Side-chain choices for an antibody Fv against a VapB-type antitoxin

The surface covered by this antibody Fv lies on a VapB-type antitoxin from Sulfolobaceae. It includes a helical stretch of mixed charged and aromatic residues, a loop rich in glutamate, and the end of the target chain shown.

Target sequence: MVKIKIVREWYEILRRIAQNRKISISEIIIEIMTKEEECLNLPFVSSTSFKEINVSINNKYSKAEIEDKIRYFLFCR

Starting Fv: VH: QVQLQQWGAGLLKPSETLSLTCAVYGGSISRGLWSWIRQPPGKGLEWIGEINHGGNALYNPSLKSRVTMSVDTSKNQFSLKVSSVTAADTAVYFCARSDSSTRGMAVWGKGTTVTVSS VL: QSVLTQPPSASGTPGQRVSISCSGSSSNIGSFAVWWYQQLPGTAPKLLIFFDKKRPSGVPDRFSGSKSGTSASLAISGLRSEDEADYYCAASDRYTPAMVFGTGTKVTVL

A model of the two together, with the target as the first chain:
């Protein structure tokens, strides 16, 4: 288990995607970090509000790398 | 291996529009993020913006009002326009590609020298 | 605003170790990864370090990156004459979703 902070708007998008795919929030993050998926090209959003979550992921990934890969997956940027 | 070839007019008068094009070889423009960076003589790098294959662009806020980037997927090319140029826009302009593995600008064009006359 | 500050210059003799700092803030280096670019004279920049400390294929291991808090550092061990170049850090920013380059450091080999 790795504890990470995610921009709240990004978490809410991921949560919706995970629900639609019938998988957990941890599973969608693992897929982002380990699989080559086409990015979604969503309109960019950000804020200072964060959601803290526990993720069952290999701890070799830094928080900064996880956040950058999530940003890329959602926004292609 | 992805390679970038860039071109455009190198000599401009004040108030003209700078227009540069970057062609992508050895890969698809649909795979990656496409950036423009400039470097005034003797100075550091300044990020201008990036664009994805869907035409969604993000610009340096200090330049946003004068900058437009575009992508032409049929030609496998992306472009930069900078309106109302002044001597401050004199620089070498680079195009670059970011991929998913490094998330950094791993492939760069050779640069295009742009001079705005005084 | 997002400014990544580097020393304007650094120098060493062949075989020495040179370190270059990159000072940022909690909204950039403190939240996001750092990239480093090498620019040899008269050439385009080259990606040297990604995700704080990883090296692309072909970059020798005498180049190393590190990060602590809101600052990052590039170290060049075993300094060689071909390392004479300009070096730039870069990072994204949470509030300004733009890539920001550092101010640049000229490394001179004496």
């Amino acid at each position: 288990m790795v504890k990470i902070k995610i921009v709240r708007e990004w978490y809410e998008i991921l949560r919706r995607i995970a629900q639609n795919r019938k998988i957990s929030i941890s599973e969608i993050i693992i897929e982002i970090m380990t699989k080559e998926e086409e990015c979604l090209n969503l309109p960019f959003v950000s804020s200072t509000s964060f959601k803290e979550i526990n993720v069952s992921i290999n701890n070799k990934y830094s928080k900064a790398e996880i956040e950058d890969k999530i940003r890329y997956f959602l926004f292609c940027r | 291996q992805v390679q970038l070839q860039q071109w455009g007019a190198g000599l401009l008068k004040p108030s003209e529009t700078l227009s540069l094009t970057c062609a992508v070889y050895g890969g698809s423009i649909s795979r990656g993020l496409w950036s423009w960076i400039r470097q005034p003589p003797g100075k550091g790098l300044e990020w201008i913006g990036e664009i994805n294959h869907g035409g969604n662009a993000l610009y340096n806020p200090s330049l946003k009002s004068r900058v437009t980037m575009s992508v032409d997927t049929s030609k496998n090319q992306f472009s930069l326009k900078v309106s109302s140029v002044t001597a401050a826009d004199t620089a070498v302009y680079f195009c670059a590609r970011s991929d998913s593995s490094t998330r950094g600008m791993a492939v760069w064009g050779k640069g295009t020298t742009v001079t705005v006359s005084s | 605003q997002s400014v990544l500050t580097q020393p304007p210059s650094a120098s060493g003799t062949p075989g020495q170790r040179v370190s270059i700092s990159c000072s940022g803030s909690s909204s950039n280096i403190g939240s996001f990864a750092v990239w480093w670019y090498q620019q040899l004279p008269g050439t385009a920049p080259k990606l040297l370090i990604f995700f704080d400390k990883k090296r692309p294929s072909g970059v020798p291991d005498r180049f190393s990156g590190s990060k602590s808090g809101t600052s990052a550092s590039l170290a060049i061990s075993g300094l060689r004459s071909e390392d004479e170049a300009d070096y730039y850090c870069a990072a994204s920013d949470r509030y300004t979703p733009a890539m920001v380059f550092g101010t640049g450091t000229k490394v001179t080999v004496l």

All structures and outcomes described here are computed predictions, and none was measured in an experiment. Numbering is sequential along each chain and follows no antibody scheme. Binder residues are marked VH or VL, and unmarked residues belong to the target. Each mutant is made from the running best and compared with it.

What does VH S100R, in CDR-H3, do to the starting design?

Result: The predicted effect is positive, and the mutation is kept. The serine hydrogen-bonds to Glu36, whereas the arginine only brushes Glu36, Glu37, Lys69 and Tyr72. Such light contacts hardly explain the gain, though a positive charge may suit this acidic loop.

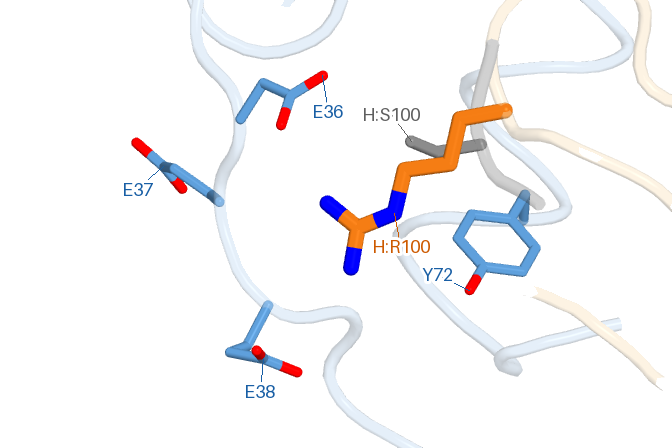
VH S100R, with the old side chain in gray, the new one in orange, and target residues Glu36, Glu37, Glu38 and Tyr72 in blue. In every panel, a dashed line is a polar contact in that particular model; a bond that most other predictions lack is treated as absent in the text.

How does the design fare with VL R94F in CDR-L3?

Result: This mutation has a negative predicted effect and is dropped. The arginine lies against Val7 and Phe50, and its backbone hydrogen-bonds to Ser46. Phenylalanine packs along Ser46, Ser47, Thr48 and Phe50 without that bond. VL Tyr95 also loses Ser47 and VL Pro97 loses Arg77, suggesting that the ring unsettles the binder loop.

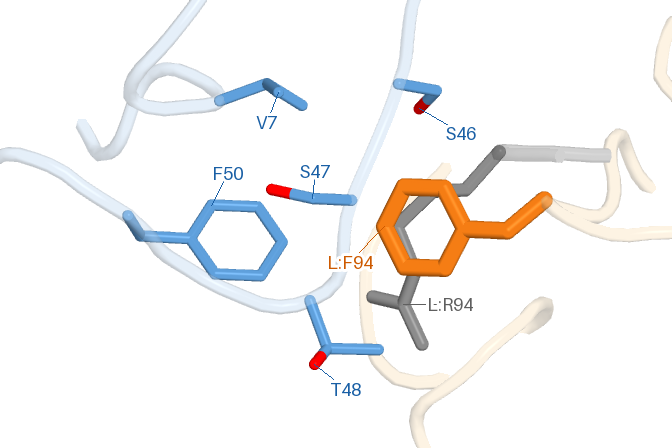
VL R94F beside target Val7, Ser46, Ser47, Thr48 and Phe50.

What follows from VH R103L in CDR-H3?

Result: The predicted effect is strongly negative, so the arginine stays. It packs against Asp68 and Tyr72 and forms a salt bridge with Asp68, despite the like charge of Arg71 nearby. With leucine, the complex cannot be modelled reliably. Losing the charge pair is a plausible cause.

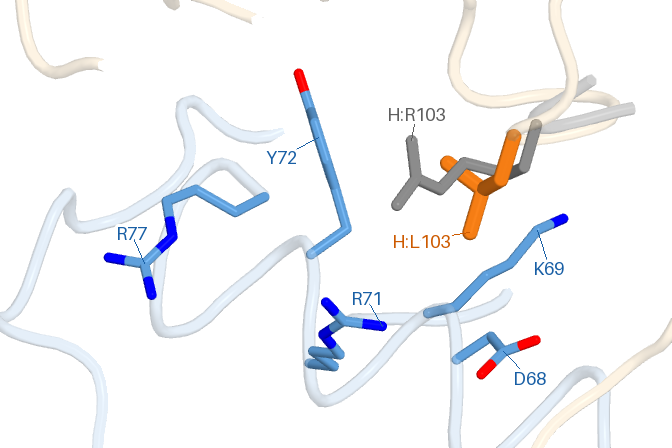
VH R103L with target Asp68, Arg71 and Tyr72.

Does VL Y95L, in CDR-L3, make a difference?

Result: It does, with a negative predicted effect, and the running best stands. Tyrosine rests on Ser47 and Thr48, while the smaller leucine reaches only Thr48. Contacts elsewhere rearrange, with VH Leu33 trading Tyr72 for Arg77 and VL Phe32 leaving Arg71. The broad ring may help seat the Fv.

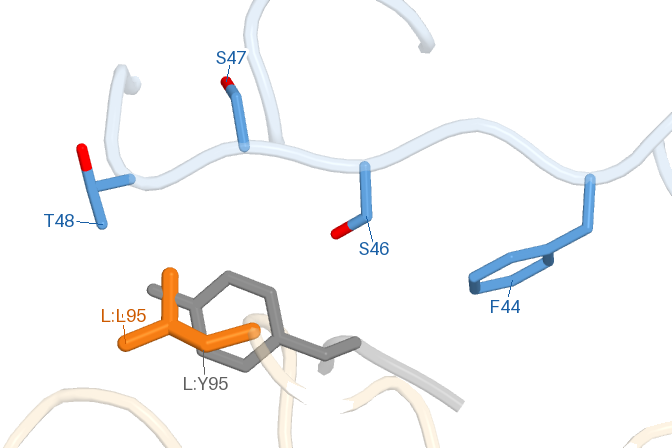
VL Y95L near target Phe44, Ser46, Ser47 and Thr48.

What happens when VL A33M in CDR-L1 is paired with VL T96F in CDR-L3?

Result: The predicted effect is about neutral, and neither is kept. Where alanine grazes Ala64, methionine packs against Glu65 and Asp68. The phenylalanine swaps one faint contact, Phe44, for another, Arg71. VH Glu50 gains a salt bridge to Arg77, but VL Phe51 loses its packing with Glu65 and Asp68, so gains and losses may cancel.

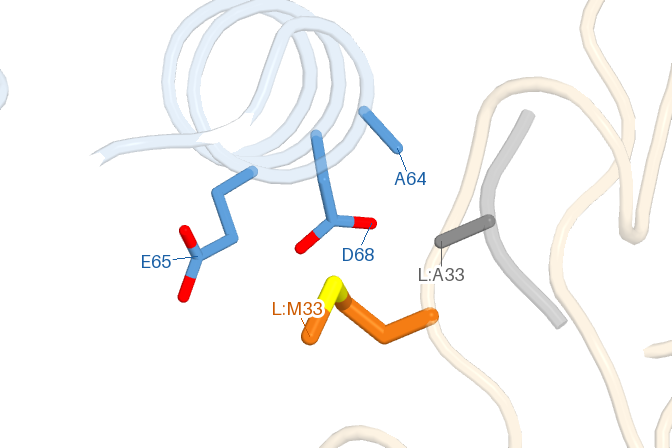
VL A33M with target Ala64, Glu65 and Asp68.

What comes of placing an acid in CDR-L3 with VL P97D?

Result: The prediction is essentially unchanged, and proline remains. Proline sits against Phe44 and Arg77. Aspartate keeps the Phe44 contact and forms salt bridges with Arg71 and Arg77. However, Arg71 loses its contacts with VL Phe32 and VL Ser92, and the VL Arg94 backbone lets go of Ser46, which may offset the new bridges.

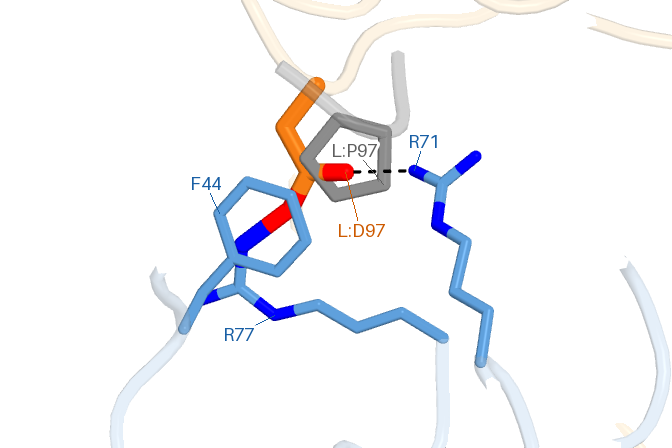
VL P97D among target Phe44, Arg71 and Arg77.

How do VH S101R in CDR-H3 and VL S31A in CDR-L1 act together?

Result: Their predicted effect is positive, and both enter the running best. At VH position 101, serine and arginine alike only skim Lys69. VL Ser31 lightly touches Phe50 and Glu67, and the alanine just Glu67. These contacts do not explain the gain, and neither mutation can be credited alone.

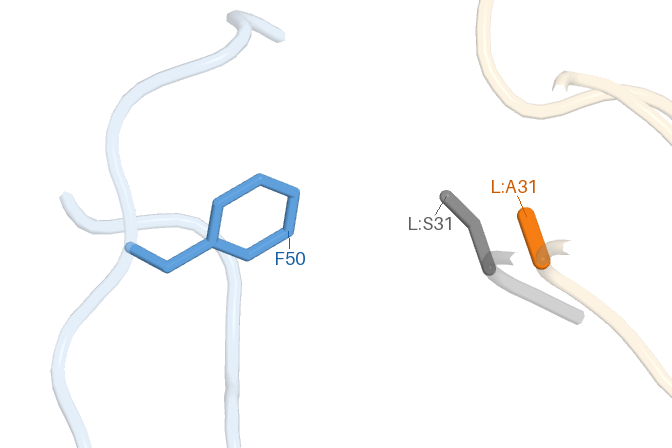
VL S31A and target Phe50.

What is the outcome of VH H53R in CDR-H2 with VH R103N in CDR-H3?

Result: A large negative effect is predicted, and both are discarded. VH Arg53 turns the histidine's faint contact with Glu38 into a salt bridge. VH Asn103 still packs against Tyr72 but gives up Lys69 and the bridge to Asp68, while VH Arg31 loses its bridge to Glu36. Given VH R103L, the missing Asp68 bridge is the likelier cause.

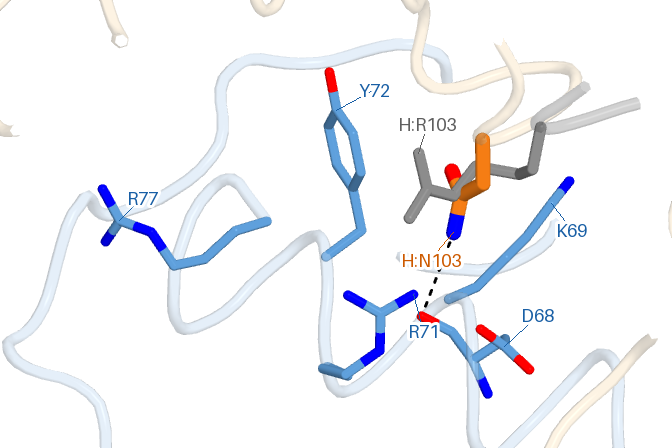
VH R103N with target Asp68, Lys69 and Tyr72.

How does a mutant carrying VH A57W in CDR-H2 and VL F51K in CDR-L2 compare?

Result: Its predicted effect is strongly negative, and it is set aside. Beforehand, VH Ala57 scarcely reaches Arg77, and VL Phe51 lies across Glu65, Asp68 and Lys69 on the helix. The mutant has no dependable placement, so its contacts are unknown. Either the tryptophan's bulk or the loss of the phenyl ring could be responsible.

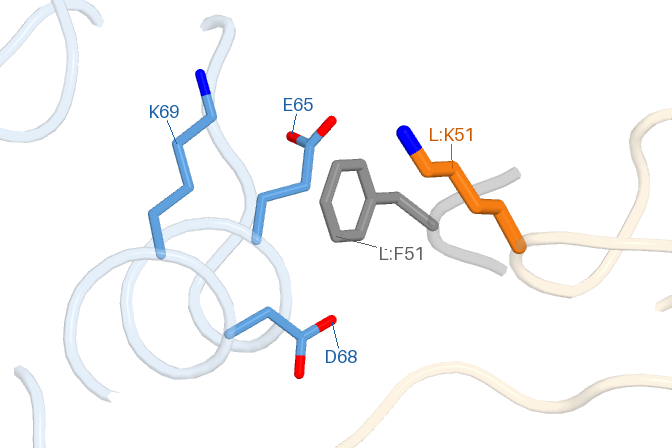
VL F51K beside target Glu65, Asp68 and Lys69.

What if VL F51K comes with VH R31K, in CDR-H1, instead?

Result: Again the predicted effect is strongly negative, and the running best holds. VH Arg31 forms a salt bridge with Glu36, but whether lysine could do so is unclear because this complex is also uncertain. The shared mutation casts suspicion on VL F51K. Even beside two acids, a flexible cation may be a poor substitute for a flat ring.

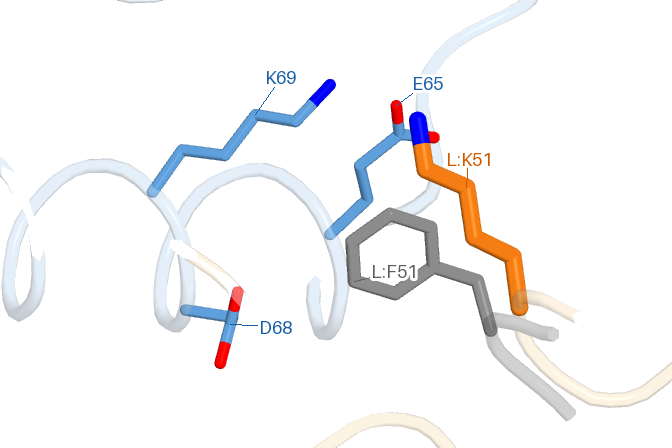
VL F51K laid onto the earlier design's pose, with target Glu65, Asp68 and Lys69.

What do VL F51R in CDR-L2 and VL R94M in CDR-L3 give?

Result: They give a strongly negative predicted effect and are not retained. The mutant replaces both the ring on the helix and the residue that meets Ser46 and Phe50, and no trustworthy pose emerges. Every mutant lacking a ring at VL position 51 fares badly, which suggests that it matters, although none changes that position alone.

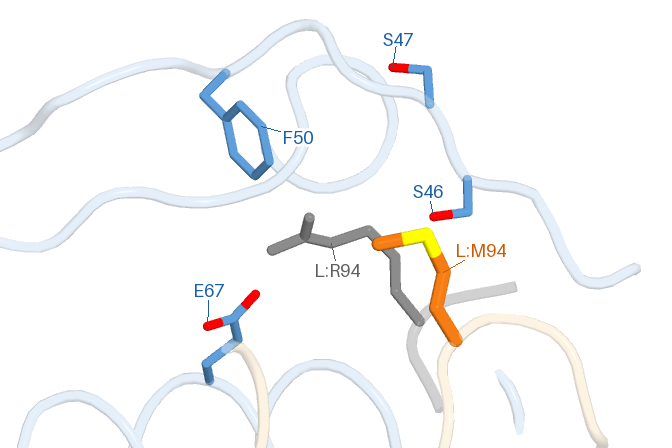
VL R94M laid onto the earlier design's pose, with target Ser46, Ser47, Phe50 and Glu67.

How does the design respond to VH L33I in CDR-H1 plus VH R100I in CDR-H3?

Result: The pair is negative in predicted effect and is left behind. VH Leu33 packs against Tyr72, which its replacement only grazes. In the running best, VH Arg100 now lies against Glu36 and hydrogen-bonds to the backbone of Ile32 and Lys35. Isoleucine there reaches Tyr72, but its side chain cannot donate such bonds. Either change may contribute.

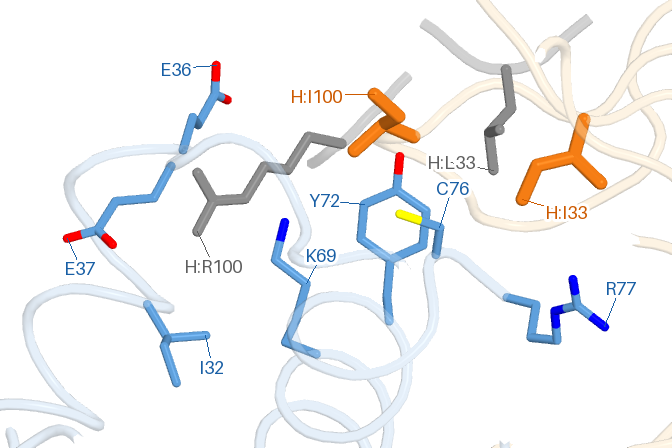
VH R100I and VH L33I with target Ile32, Glu36, Tyr72, Cys76 and Arg77.

What is the effect of VL F32R in CDR-L1 together with VL F51Y in CDR-L2?

Result: A positive effect is predicted, and both are carried forward. VL Phe32 packs against Trp10 and Arg71, whereas the arginine forms salt bridges with Glu67 and Asp68 while staying against the like-charged Arg71. VL Tyr51 preserves the ring's packing and adds a hydrogen bond to Asp68. Both plausibly suit the helix's acids, and their contributions cannot be separated.

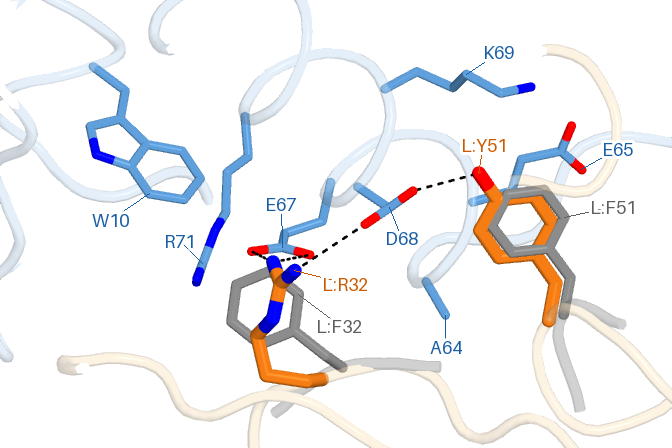
VL F32R and VL F51Y with target Trp10, Glu65, Glu67, Asp68, Lys69 and Arg71.

Where does VH R31K in CDR-H1, combined with VH R103V in CDR-H3, leave the design?

Result: The predicted effect is large and negative, so both arginines stay. Lysine loses the Glu36 salt bridge and finds no lasting partner. Valine loses the Asp68 bridge and the Tyr72 packing, merely brushing Lys69 and Arg71. This fits the other replacements of VH Arg103, though the lysine may add to the cost.

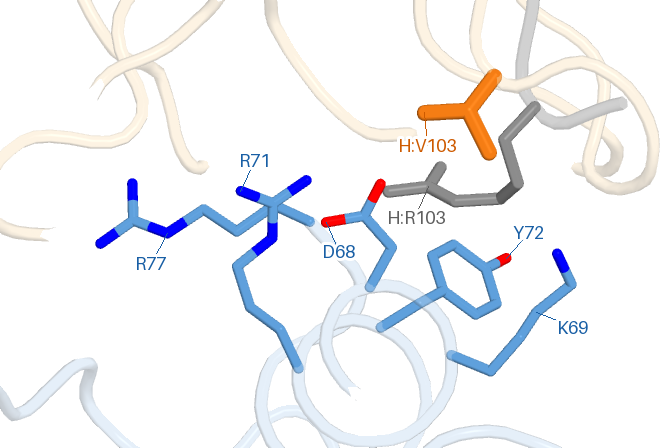
VH R103V near target Asp68, Lys69, Arg71 and Tyr72.

What about VL R32D in CDR-L1 with VL D93Q in CDR-L3?

Result: Here the predicted effect is negative, and neither is adopted. VL Asp32 gives up the bridges to Glu67 and Asp68 and only just reaches Ala64, perhaps because those acids repel it. VL Gln93 makes no stable contact, whereas the backbone of VL Asp93 hydrogen-bonds to Arg71, so the charge reversal may not be the only cause.

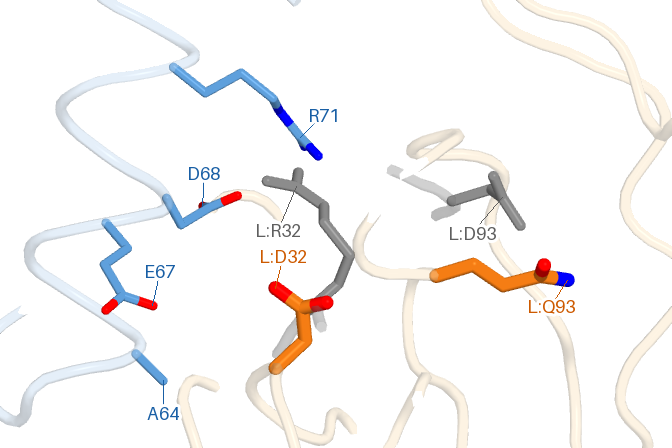
VL R32D and VL D93Q with target Ala64, Glu67, Asp68 and Arg71.

How does VL P97D, in CDR-L3, behave in the present running best?

Result: This time the predicted effect is positive, and the mutation is kept. Proline's packing with Phe44 and Arg77 gives way to packing with Arg71 and a salt bridge to Arg77. The pose shifts, letting VH Leu33 meet Arg77 and VH Asn52 hydrogen-bond to Asn41 and the Cys76 backbone. Losses include the bridges from VH Arg31 to Glu36 and from VL Arg32 to Glu67. Since the same mutation is neutral earlier, its value appears to depend on the mutations adopted in between.

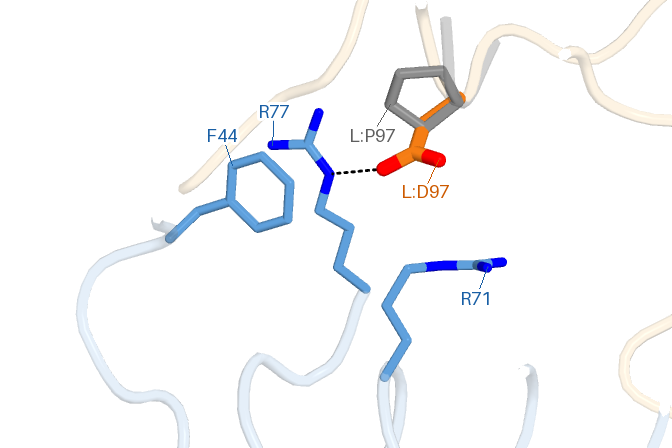
VL P97D with target Phe44, Arg71 and Arg77, the earlier binder laid onto the mutant's pose.

This mutant is the overall best, carrying VH S100R and S101R along with VL S31A, F32R, F51Y and P97D. It is predicted to be far better than the start, and its interface is modelled with confidence.

Final Fv: VH: QVQLQQWGAGLLKPSETLSLTCAVYGGSISRGLWSWIRQPPGKGLEWIGEINHGGNALYNPSLKSRVTMSVDTSKNQFSLKVSSVTAADTAVYFCARSDRRTRGMAVWGKGTTVTVSS VL: QSVLTQPPSASGTPGQRVSISCSGSSSNIGARAVWWYQQLPGTAPKLLIFYDKKRPSGVPDRFSGSKSGTSASLAISGLRSEDEADYYCAASDRYTDAMVFGTGTKVTVL

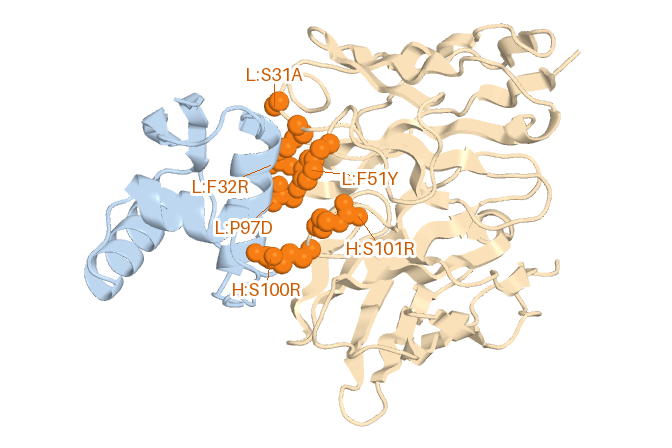
The whole final complex, with the target pale blue, the binder pale orange and the side chains that differ from the start as orange spheres.

What, then, does this target want from a binder? On the helix, the predictions favor arginine at VH 103, bridging to Asp68 and lying against Tyr72. They also favor an aromatic ring at VL 51 across Glu65, Asp68 and Lys69, where tyrosine adds a hydrogen bond. VL Lys54 pairs with Glu65 nearby, though it is never varied. Arginine at VL 32 belongs to a favorable pair, but its salt bridges are absent from the final pose.

At the acidic loop, the predictions favor arginine at VH 100, which ends up hydrogen-bonding to the backbone of Ile32, Lys35 and Glu37. At the chain's end they favor, in the final setting, aspartate at VL 97 opposite Arg77. VH Leu33 and VH Leu58 supply packing there, while VH Asn52 and VH Asn56 hydrogen-bond to Asn41.

The predictions disfavor shorter, uncharged side chains at VH 103, phenylalanine at VL 94 and leucine at VL 95. On the weaker evidence of paired mutations, they also disfavor a cation at VL 51, an acid at VL 32 and isoleucine at VH 100. An added salt bridge does not ensure a predicted gain, so each is best judged alongside the contacts lost with it.